Side-chain replacements in a minibinder against a NUDIX domain protein

The target is a NUDIX domain-containing protein from Gammaproteobacteria, or possibly one domain of it.

Target sequence: MNKACPLVIRKNNEQYEFLAFEHPLAGNQIVKGTIESGESLEAACERELFEESGLVGKVVSDLGCWDAKFEGQVWGFCEIELDSTPAERWEHSCLDDNGHTFRFYWQALDSQLDENWHPLFKGAIEYVKSAITNTGTRLVNSRVL

Starting minibinder: FFSLEKKKEAVKEFIKEHPELAKNFTEEELLDKLWLYLADADIKASDLEEALVELMEKEAKKQ

Folding the sequences together gives this model.
């Protein structure tokens, strides 16, 4: 497992949405970053979320991993609980990505992803939907703080 | 901002300007490879043409 994917999911008007962004060169995607040497999946998820979006949050659920079948990538997914409620849209400049500005928005979980999403990310979202269905309600009930 | 049409045009122009570098790839294959490269790399390239040159150098090493 070499990529960390922090997932922020919210309920809006009885529909679930996940946090996505528009990359100026690569199109629509989710936050994803390389897990550093000696770093846990949870730590990488929290770090990458902050670096790429500016949001602060904590991992509350491990959603498993997905073999992307692309360049040896195995993506690990964690559900994040944010420290505060973010805006409906915002921009974040990612200095590590050549200073490109990411435009954050909320994507409906049950929506058909359009042509601005590479098929690889469409596959990742299908995995996430499956993982949430299998564990979402039970993980919430079993979480102990 | 992101434009699939701009990428398609960049790939078409690249094939015209660099036929020996791209002769083993269809336009669709190059577009997909370019898109994934841009989505996954710390991009050194400042534009789509530089990104295509970097991608083709990477692909040549695989062969």
């Amino acid at each position: 497992m070499n990529k960390a994917c922090p997932l922020v999911i919210r309920k809006n008007n009885e529909q679930y949405e996940f946090l996505a962004f528009e990359h100026p060169l690569a199109g629509n995607q989710i936050v994803k970053g390389t897990i550093e040497s000696g770093e846990s999946l949870e730590a990488a998820c929290e770090r990458e979320l902050f670096e790429e979006s500016g949001l602060v949050g904590k991992v509350v659920s491990d959603l498993g991993c997905w073999d992307a079948k692309f360049e040896g990538q195995v993506w690990g997914f964690c559900e994040i609980e944010l420290d505060s409620t973010p805006a409906e849209r915002w921009e974040h400049s990612c200095l590590d990505d050549n200073g490109h500005t990411f435009r954050f928005y909320w994507q409906a979980l049950d929506s058909q992803l359009d042509e601005n999403w590479h098929p690889l990310f469409k596959g990742a979202i299908e995995y996430v939907k499956s993982a949430i269905t299998n564990t979402g309600t039970r993980l919430v009930n079993s979480r102990v703080l | 901002f992101f434009s699939l049409e701009k990428k398609k045009e960049a790939v078409k122009e690249f094939i015209k300007e660099h036929p020996e570098l791209a002769k083993n790839f269809t336009e669709e294959e190059l577009l997909d490879k370019l898109w994934l490269y841009l989505a996954d790399a710390d991009i050194k390239a400042s534009d789509l043409e530089e990104a295509l040159v970097e991608l083709m150098e990477k692909e040549a090493k695989k062969q």

All structures and outcomes here are computed predictions, and none has been tested by experiment.

The first candidate combines L36F and A41V, and the predicted outcome is a loss of affinity. In the starting design, our parent, binder Leu36 in helix 3 nestles against target Phe70, His118 and Leu120, while the loop residue Ala41 grazes target Asp97. The candidate cannot be placed reliably on the target. Both replacements add bulk, so crowding is plausible, but either could be responsible.

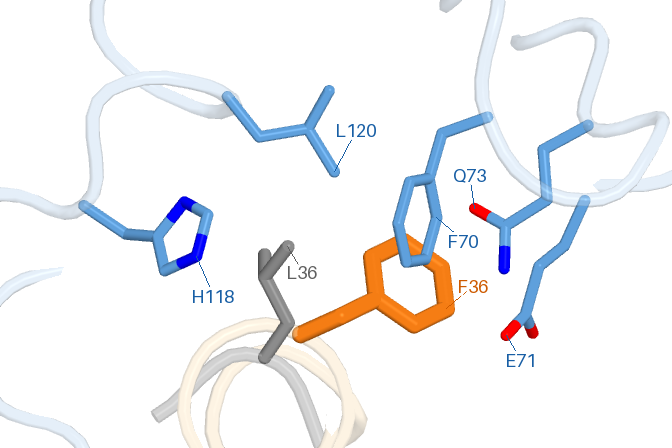
L36F near target Phe70, His118 and Leu120, with the old side chain gray, the new one orange and target residues blue. These views use one predicted model apiece and draw its polar contacts as dashes; a bond that most other predictions lack is treated as absent in the text.

Relative to the parent, F1Y with K58Q leaves the predicted association about the same. Tyrosine keeps the N-terminal ring against target Glu22, His23, Pro24 and Arg103, adding hydrogen bonds to Arg103 and the Thr101 backbone. In binder helix 4, Gln58 gives up the lysine's salt bridge to target Glu71. These effects may cancel, or both may be small.

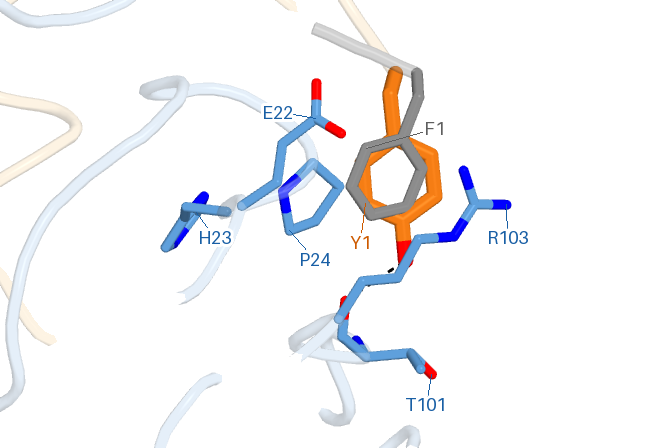
F1Y with target Glu22, His23, Pro24, Thr101 and Arg103.

For L38Q, the model expects binding to fall. Binder Leu38, in helix 3, lies against Leu25 and Ala26 of a target loop, and with glutamine no dependable binding mode emerges. A polar amide is probably a poor partner for these nonpolar side chains.

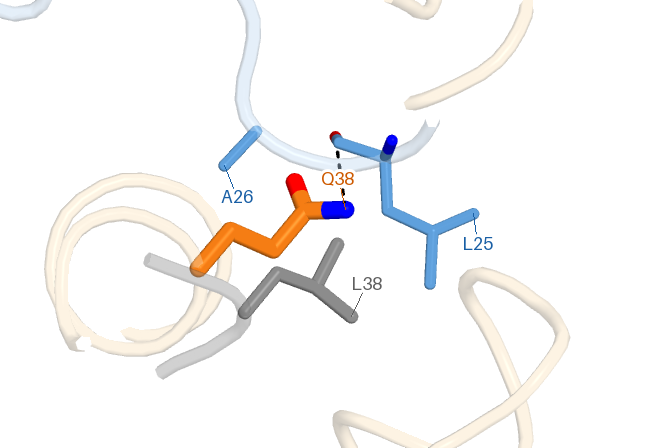
L38Q beside target Leu25 and Ala26.

Following F1W, D40E and K62Y, modelled binding is essentially unaltered. Binder Trp1 occupies much the same site as phenylalanine and hydrogen-bonds to target Glu22. Glu40 preserves the aspartate's salt bridges to target Lys3 and Lys32, shedding both a hydrogen bond to Gln73 and an unfavorable approach to Glu71. Binder position 62 loses its faint contact with Glu71, and the Lys58 salt bridge also goes.

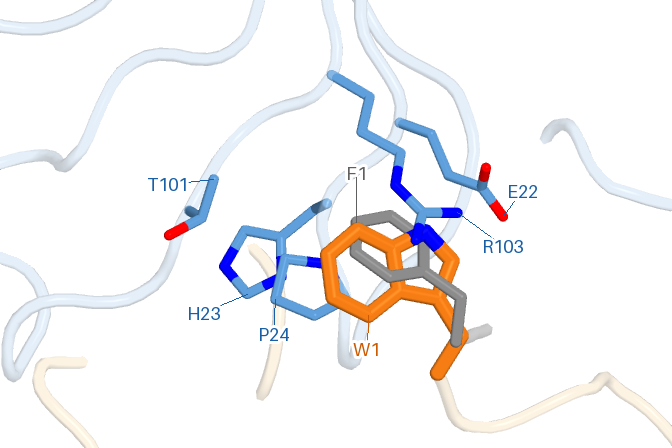
F1W with target Glu22, His23, Pro24, Thr101 and Arg103.

It seems that L38V is inconsequential for predicted binding. Valine is shorter than leucine but still reaches target Leu25 and Ala26. Taken with the glutamine result, this suggests that nonpolar character matters more here than exact size.

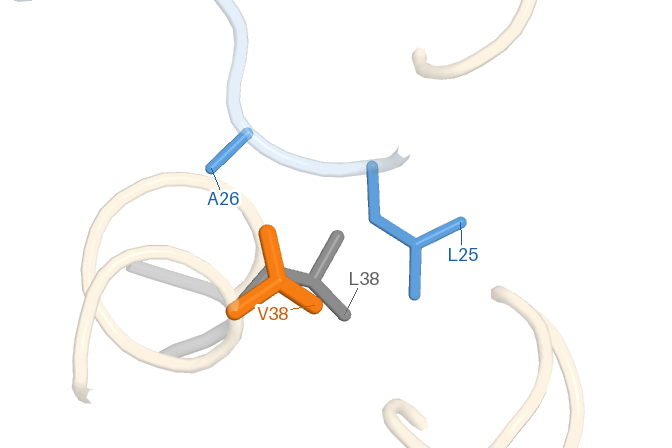
L38V beside target Leu25 and Ala26.

For E57K, the prediction is no real change in affinity. Neither glutamate nor lysine at this helix 4 position engages the target consistently, which probably explains why reversing the charge is tolerated.

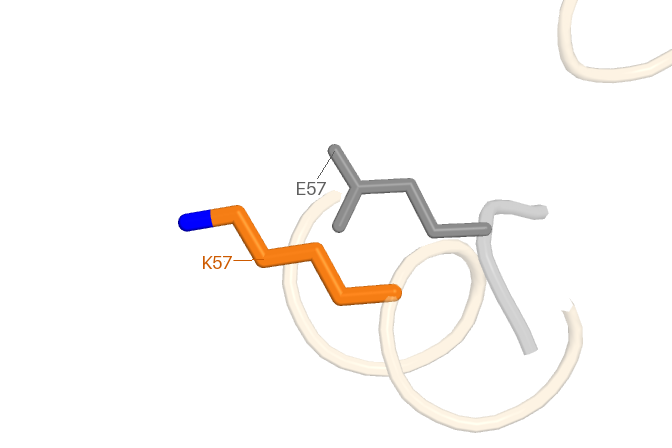
E57K, with no target residue near enough to draw.

Compared with the parent, W35R with L36A weakens the predicted association. Binder Trp35, in helix 3, rests against target Ala26, Trp117 and His118 and hydrogen-bonds to the Ala26 backbone. The pair trades that broad ring for a flexible cation and shortens the neighboring leucine, leaving no trustworthy placement. Lost hydrophobic packing is a likely cause, though this candidate cannot divide the blame.

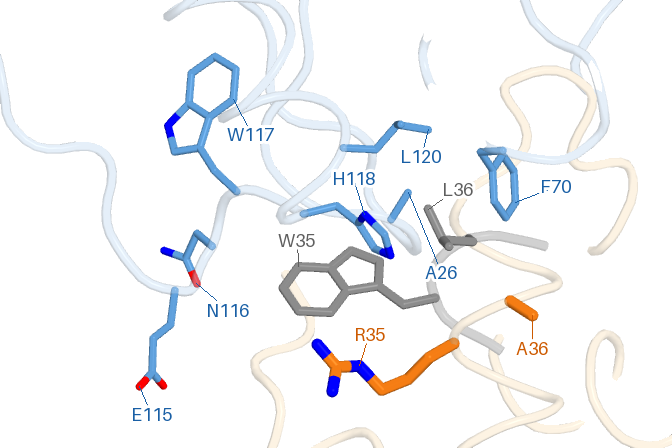
W35R and L36A, with target residues including Ala26, Phe70, Trp117, His118 and Leu120.

With F1Y, L36M and L38Q together, the model expects binding to fall. Again the docking is too uncertain to read new contacts. Binder Tyr1 was tolerated earlier, whereas Gln38 was harmful alone and could account for the result. We learn little about methionine at 36.

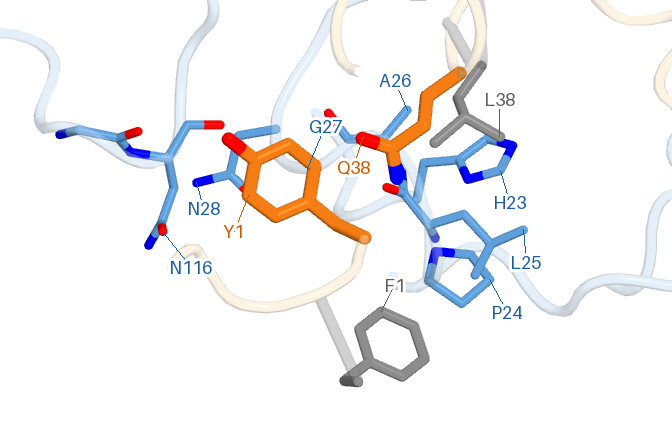
F1Y and L38Q, laid onto the parent's pose, with target residues including His23, Pro24, Leu25 and Ala26.

Following K7M and A45V, predicted binding is enhanced, and this candidate becomes the parent. In binder helix 1, Lys7 hydrogen-bonded to the backbone of target Leu25, whereas methionine only brushes that residue. In the loop before helix 4, Ala45 skimmed target Asn98, and Val45 now makes a backbone hydrogen bond to target His100. Less charge beside a leucine or a better-seated loop might help, but the two are not separated here.

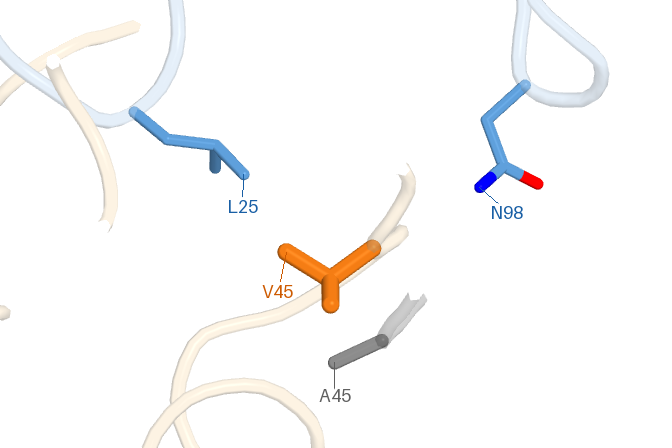
A45V near target Leu25 and Asn98.

I43V with V45A appears inconsequential for modelled binding. Binder position 43 loses its slight touch on target His100, and restoring Ala45 removes the hydrogen bond to that histidine, while binder Leu48 settles against target Leu25. Valine at 45 thus looks dispensable, at least in this combination. The parent stays, with Ile43 and Val45.

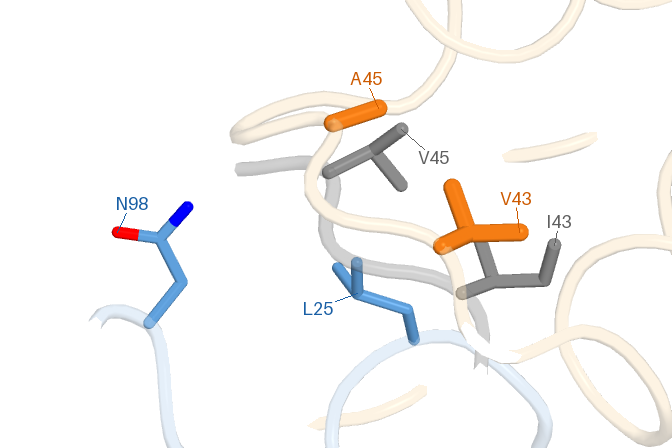
V45A and I43V, with target Leu25 and Asn98.

For F2E with V45M, the predicted outcome is a large loss of affinity. Binder Phe2, in the N-terminal loop, spreads across target Leu25, Ala26, Gly27 and Asn116, and Val45 supplies the bond to His100. The candidate finds no convincing position on the target. I suspect the carboxylate, which replaces a ring on a largely nonpolar surface, but Met45 may contribute.

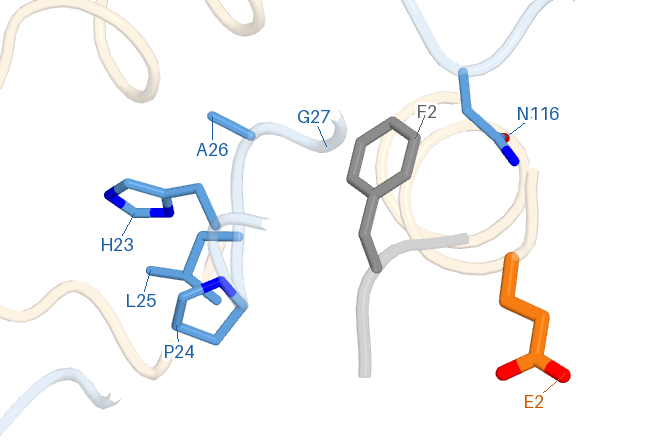
F2E, laid onto the parent's pose, with target residues including Leu25, Ala26, Gly27 and Asn116.

Relative to the parent, L21E strengthens the predicted association, and it is carried forward. Neither side chain at this helix 2 position makes lasting contact with the target. Elsewhere, binder Phe2 gains packing and a backbone hydrogen bond with target Glu22. Any effect is presumably indirect, and the contacts do not explain how it arises.

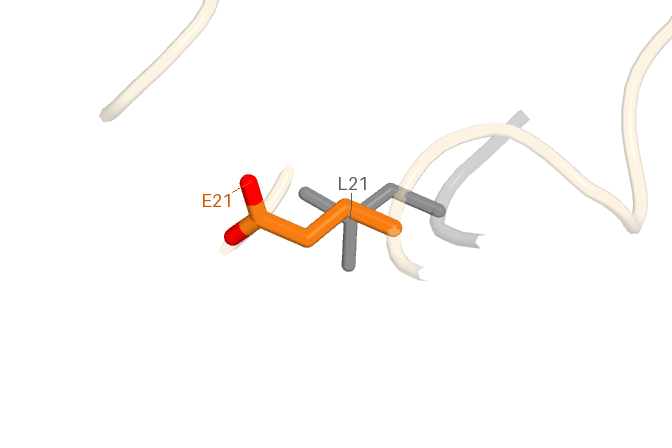
L21E, with no target residue near enough to draw.

For L48Y, the model expects binding to rise, giving us a new parent. Leucine at this helix 4 position already leans on target Leu25. Tyrosine keeps that contact and adds a hydrogen bond to the Leu25 backbone, so its value probably lies in offering both a nonpolar ring and a polar tip. Binder Phe2 also picks up target Pro24, and Asp40 no longer sits close to the like charge of target Glu71.

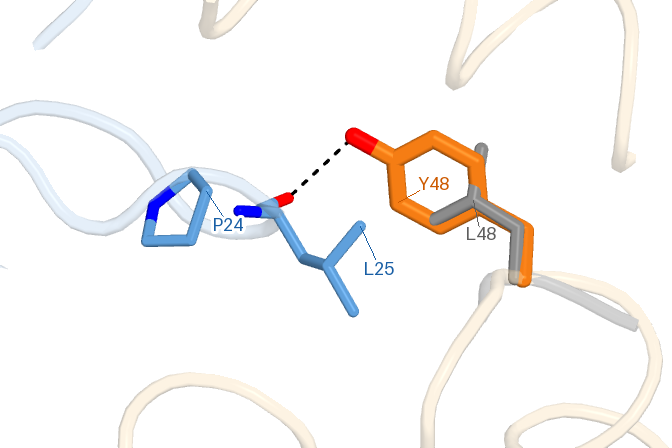
L48Y beside target Pro24 and Leu25.

Following F1P, S46K and D47S, computed binding is enhanced, and all three are kept. Proline only skims target Glu22, Pro24 and Arg103, where phenylalanine lay firmly, so an N-terminal ring of that size is evidently optional. In the binder loop, Lys46 rests on target Gly99, whereas serine merely grazed Leu25. Position 47 stays at the fringe of Leu25. A less negative loop may suit nearby target Asp96 and Asp97, but no single replacement can take the credit.

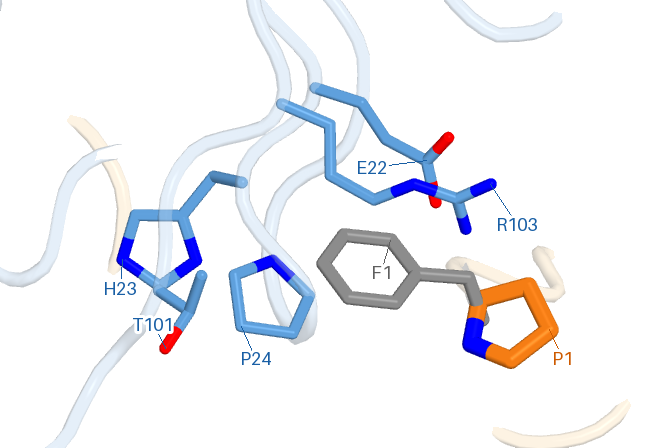
F1P with target Glu22, His23, Pro24, Thr101 and Arg103.

It seems that L36A, on its own, is unfavorable to predicted binding. Alanine still meets target Phe70 but cannot reach His118 or Leu120, and binder Asp32 loses its hydrogen bond to His118. The leucine's length appears necessary to fill this site and perhaps to steady the helix against it.

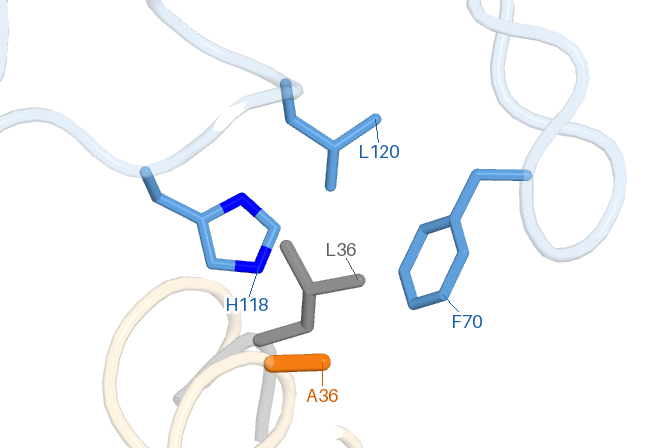
L36A with target Phe70, His118 and Leu120.

For M7L, W35R and K46S together, the prediction is a large loss of affinity. Binder Arg35 hydrogen-bonds to the backbone of target Glu115 but replaces none of the tryptophan's contacts with Ala26, Trp117 and His118. Binder Leu7 loses touch with the target, and Ser46 gives up Gly99 for glancing contacts. Binder Asp32 and Ala39 also let go of target His118 and Phe121, respectively. Both candidates containing Arg35 fare poorly, which implicates the lost tryptophan without isolating it.

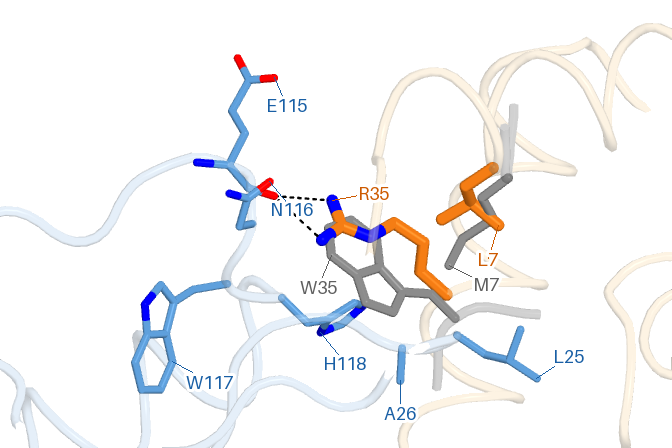
W35R and M7L, with target residues including Leu25, Ala26, Glu115, Trp117 and His118.

Against the parent, I43N does not appreciably alter the predicted association. The binder's loop isoleucine only grazes target His100, and asparagine makes no persistent contact, so there is apparently little to lose. Ile43 stays.

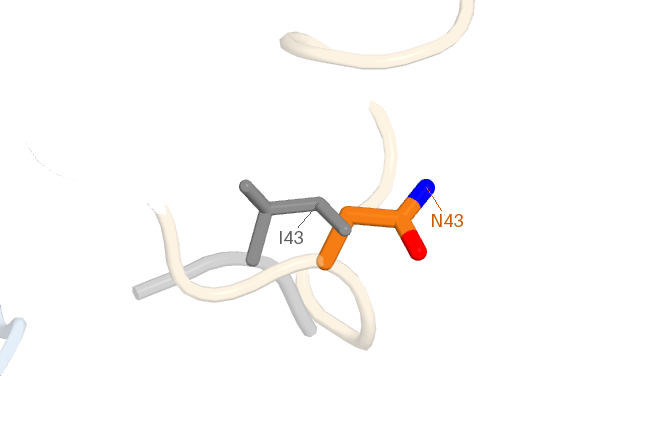
I43N, with no target residue near enough to draw.

The best design is therefore the parent carrying F1P, K7M, L21E, A45V, S46K, D47S and L48Y. It is predicted to bind far better than the starting design, with a confidently modelled interface.

Final minibinder: PFSLEKMKEAVKEFIKEHPEEAKNFTEEELLDKLWLYLADADIKVKSYEEALVELMEKEAKKQ

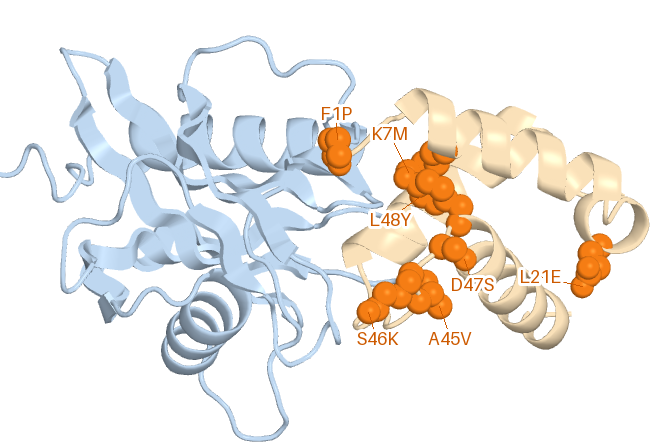
The final complex, with the target pale blue, the binder pale orange and side chains that differ from the start as orange spheres.

The predictions favor a binder that covers two mostly nonpolar areas of this target. Around target Leu25 and Ala26, they favor keeping phenylalanine at binder position 2, an aliphatic residue such as leucine or valine at 38, and a tyrosine at 48 that can also hydrogen-bond to the backbone. Across target Phe70, Trp117, His118, Leu120 and Phe121, they favor tryptophan at 35 and leucine at 36, with Ala39 alongside.

Polar contacts surround these areas, with binder Asp32 meeting target His118, Asp40 meeting Lys3 and Lys58 meeting Glu71, though that last bridge appears expendable. Binder residues 44 to 46 follow the target loop from Asp96 to His100, largely through backbone contacts. Binder Asp42 remains close to the like charge of target Asp96, and no candidate tests it. Met7 and Glu21 accompany predicted gains for unclear reasons, while positions 1, 43 and 57 tolerate varied chemistry.

The clearest things to avoid are shrinking binder Leu36 to alanine and putting a polar amide at 38. Charged side chains at 2 or 35 and a bulkier ring at 36 also look unfavorable in the predictions, although each is seen only alongside other replacements.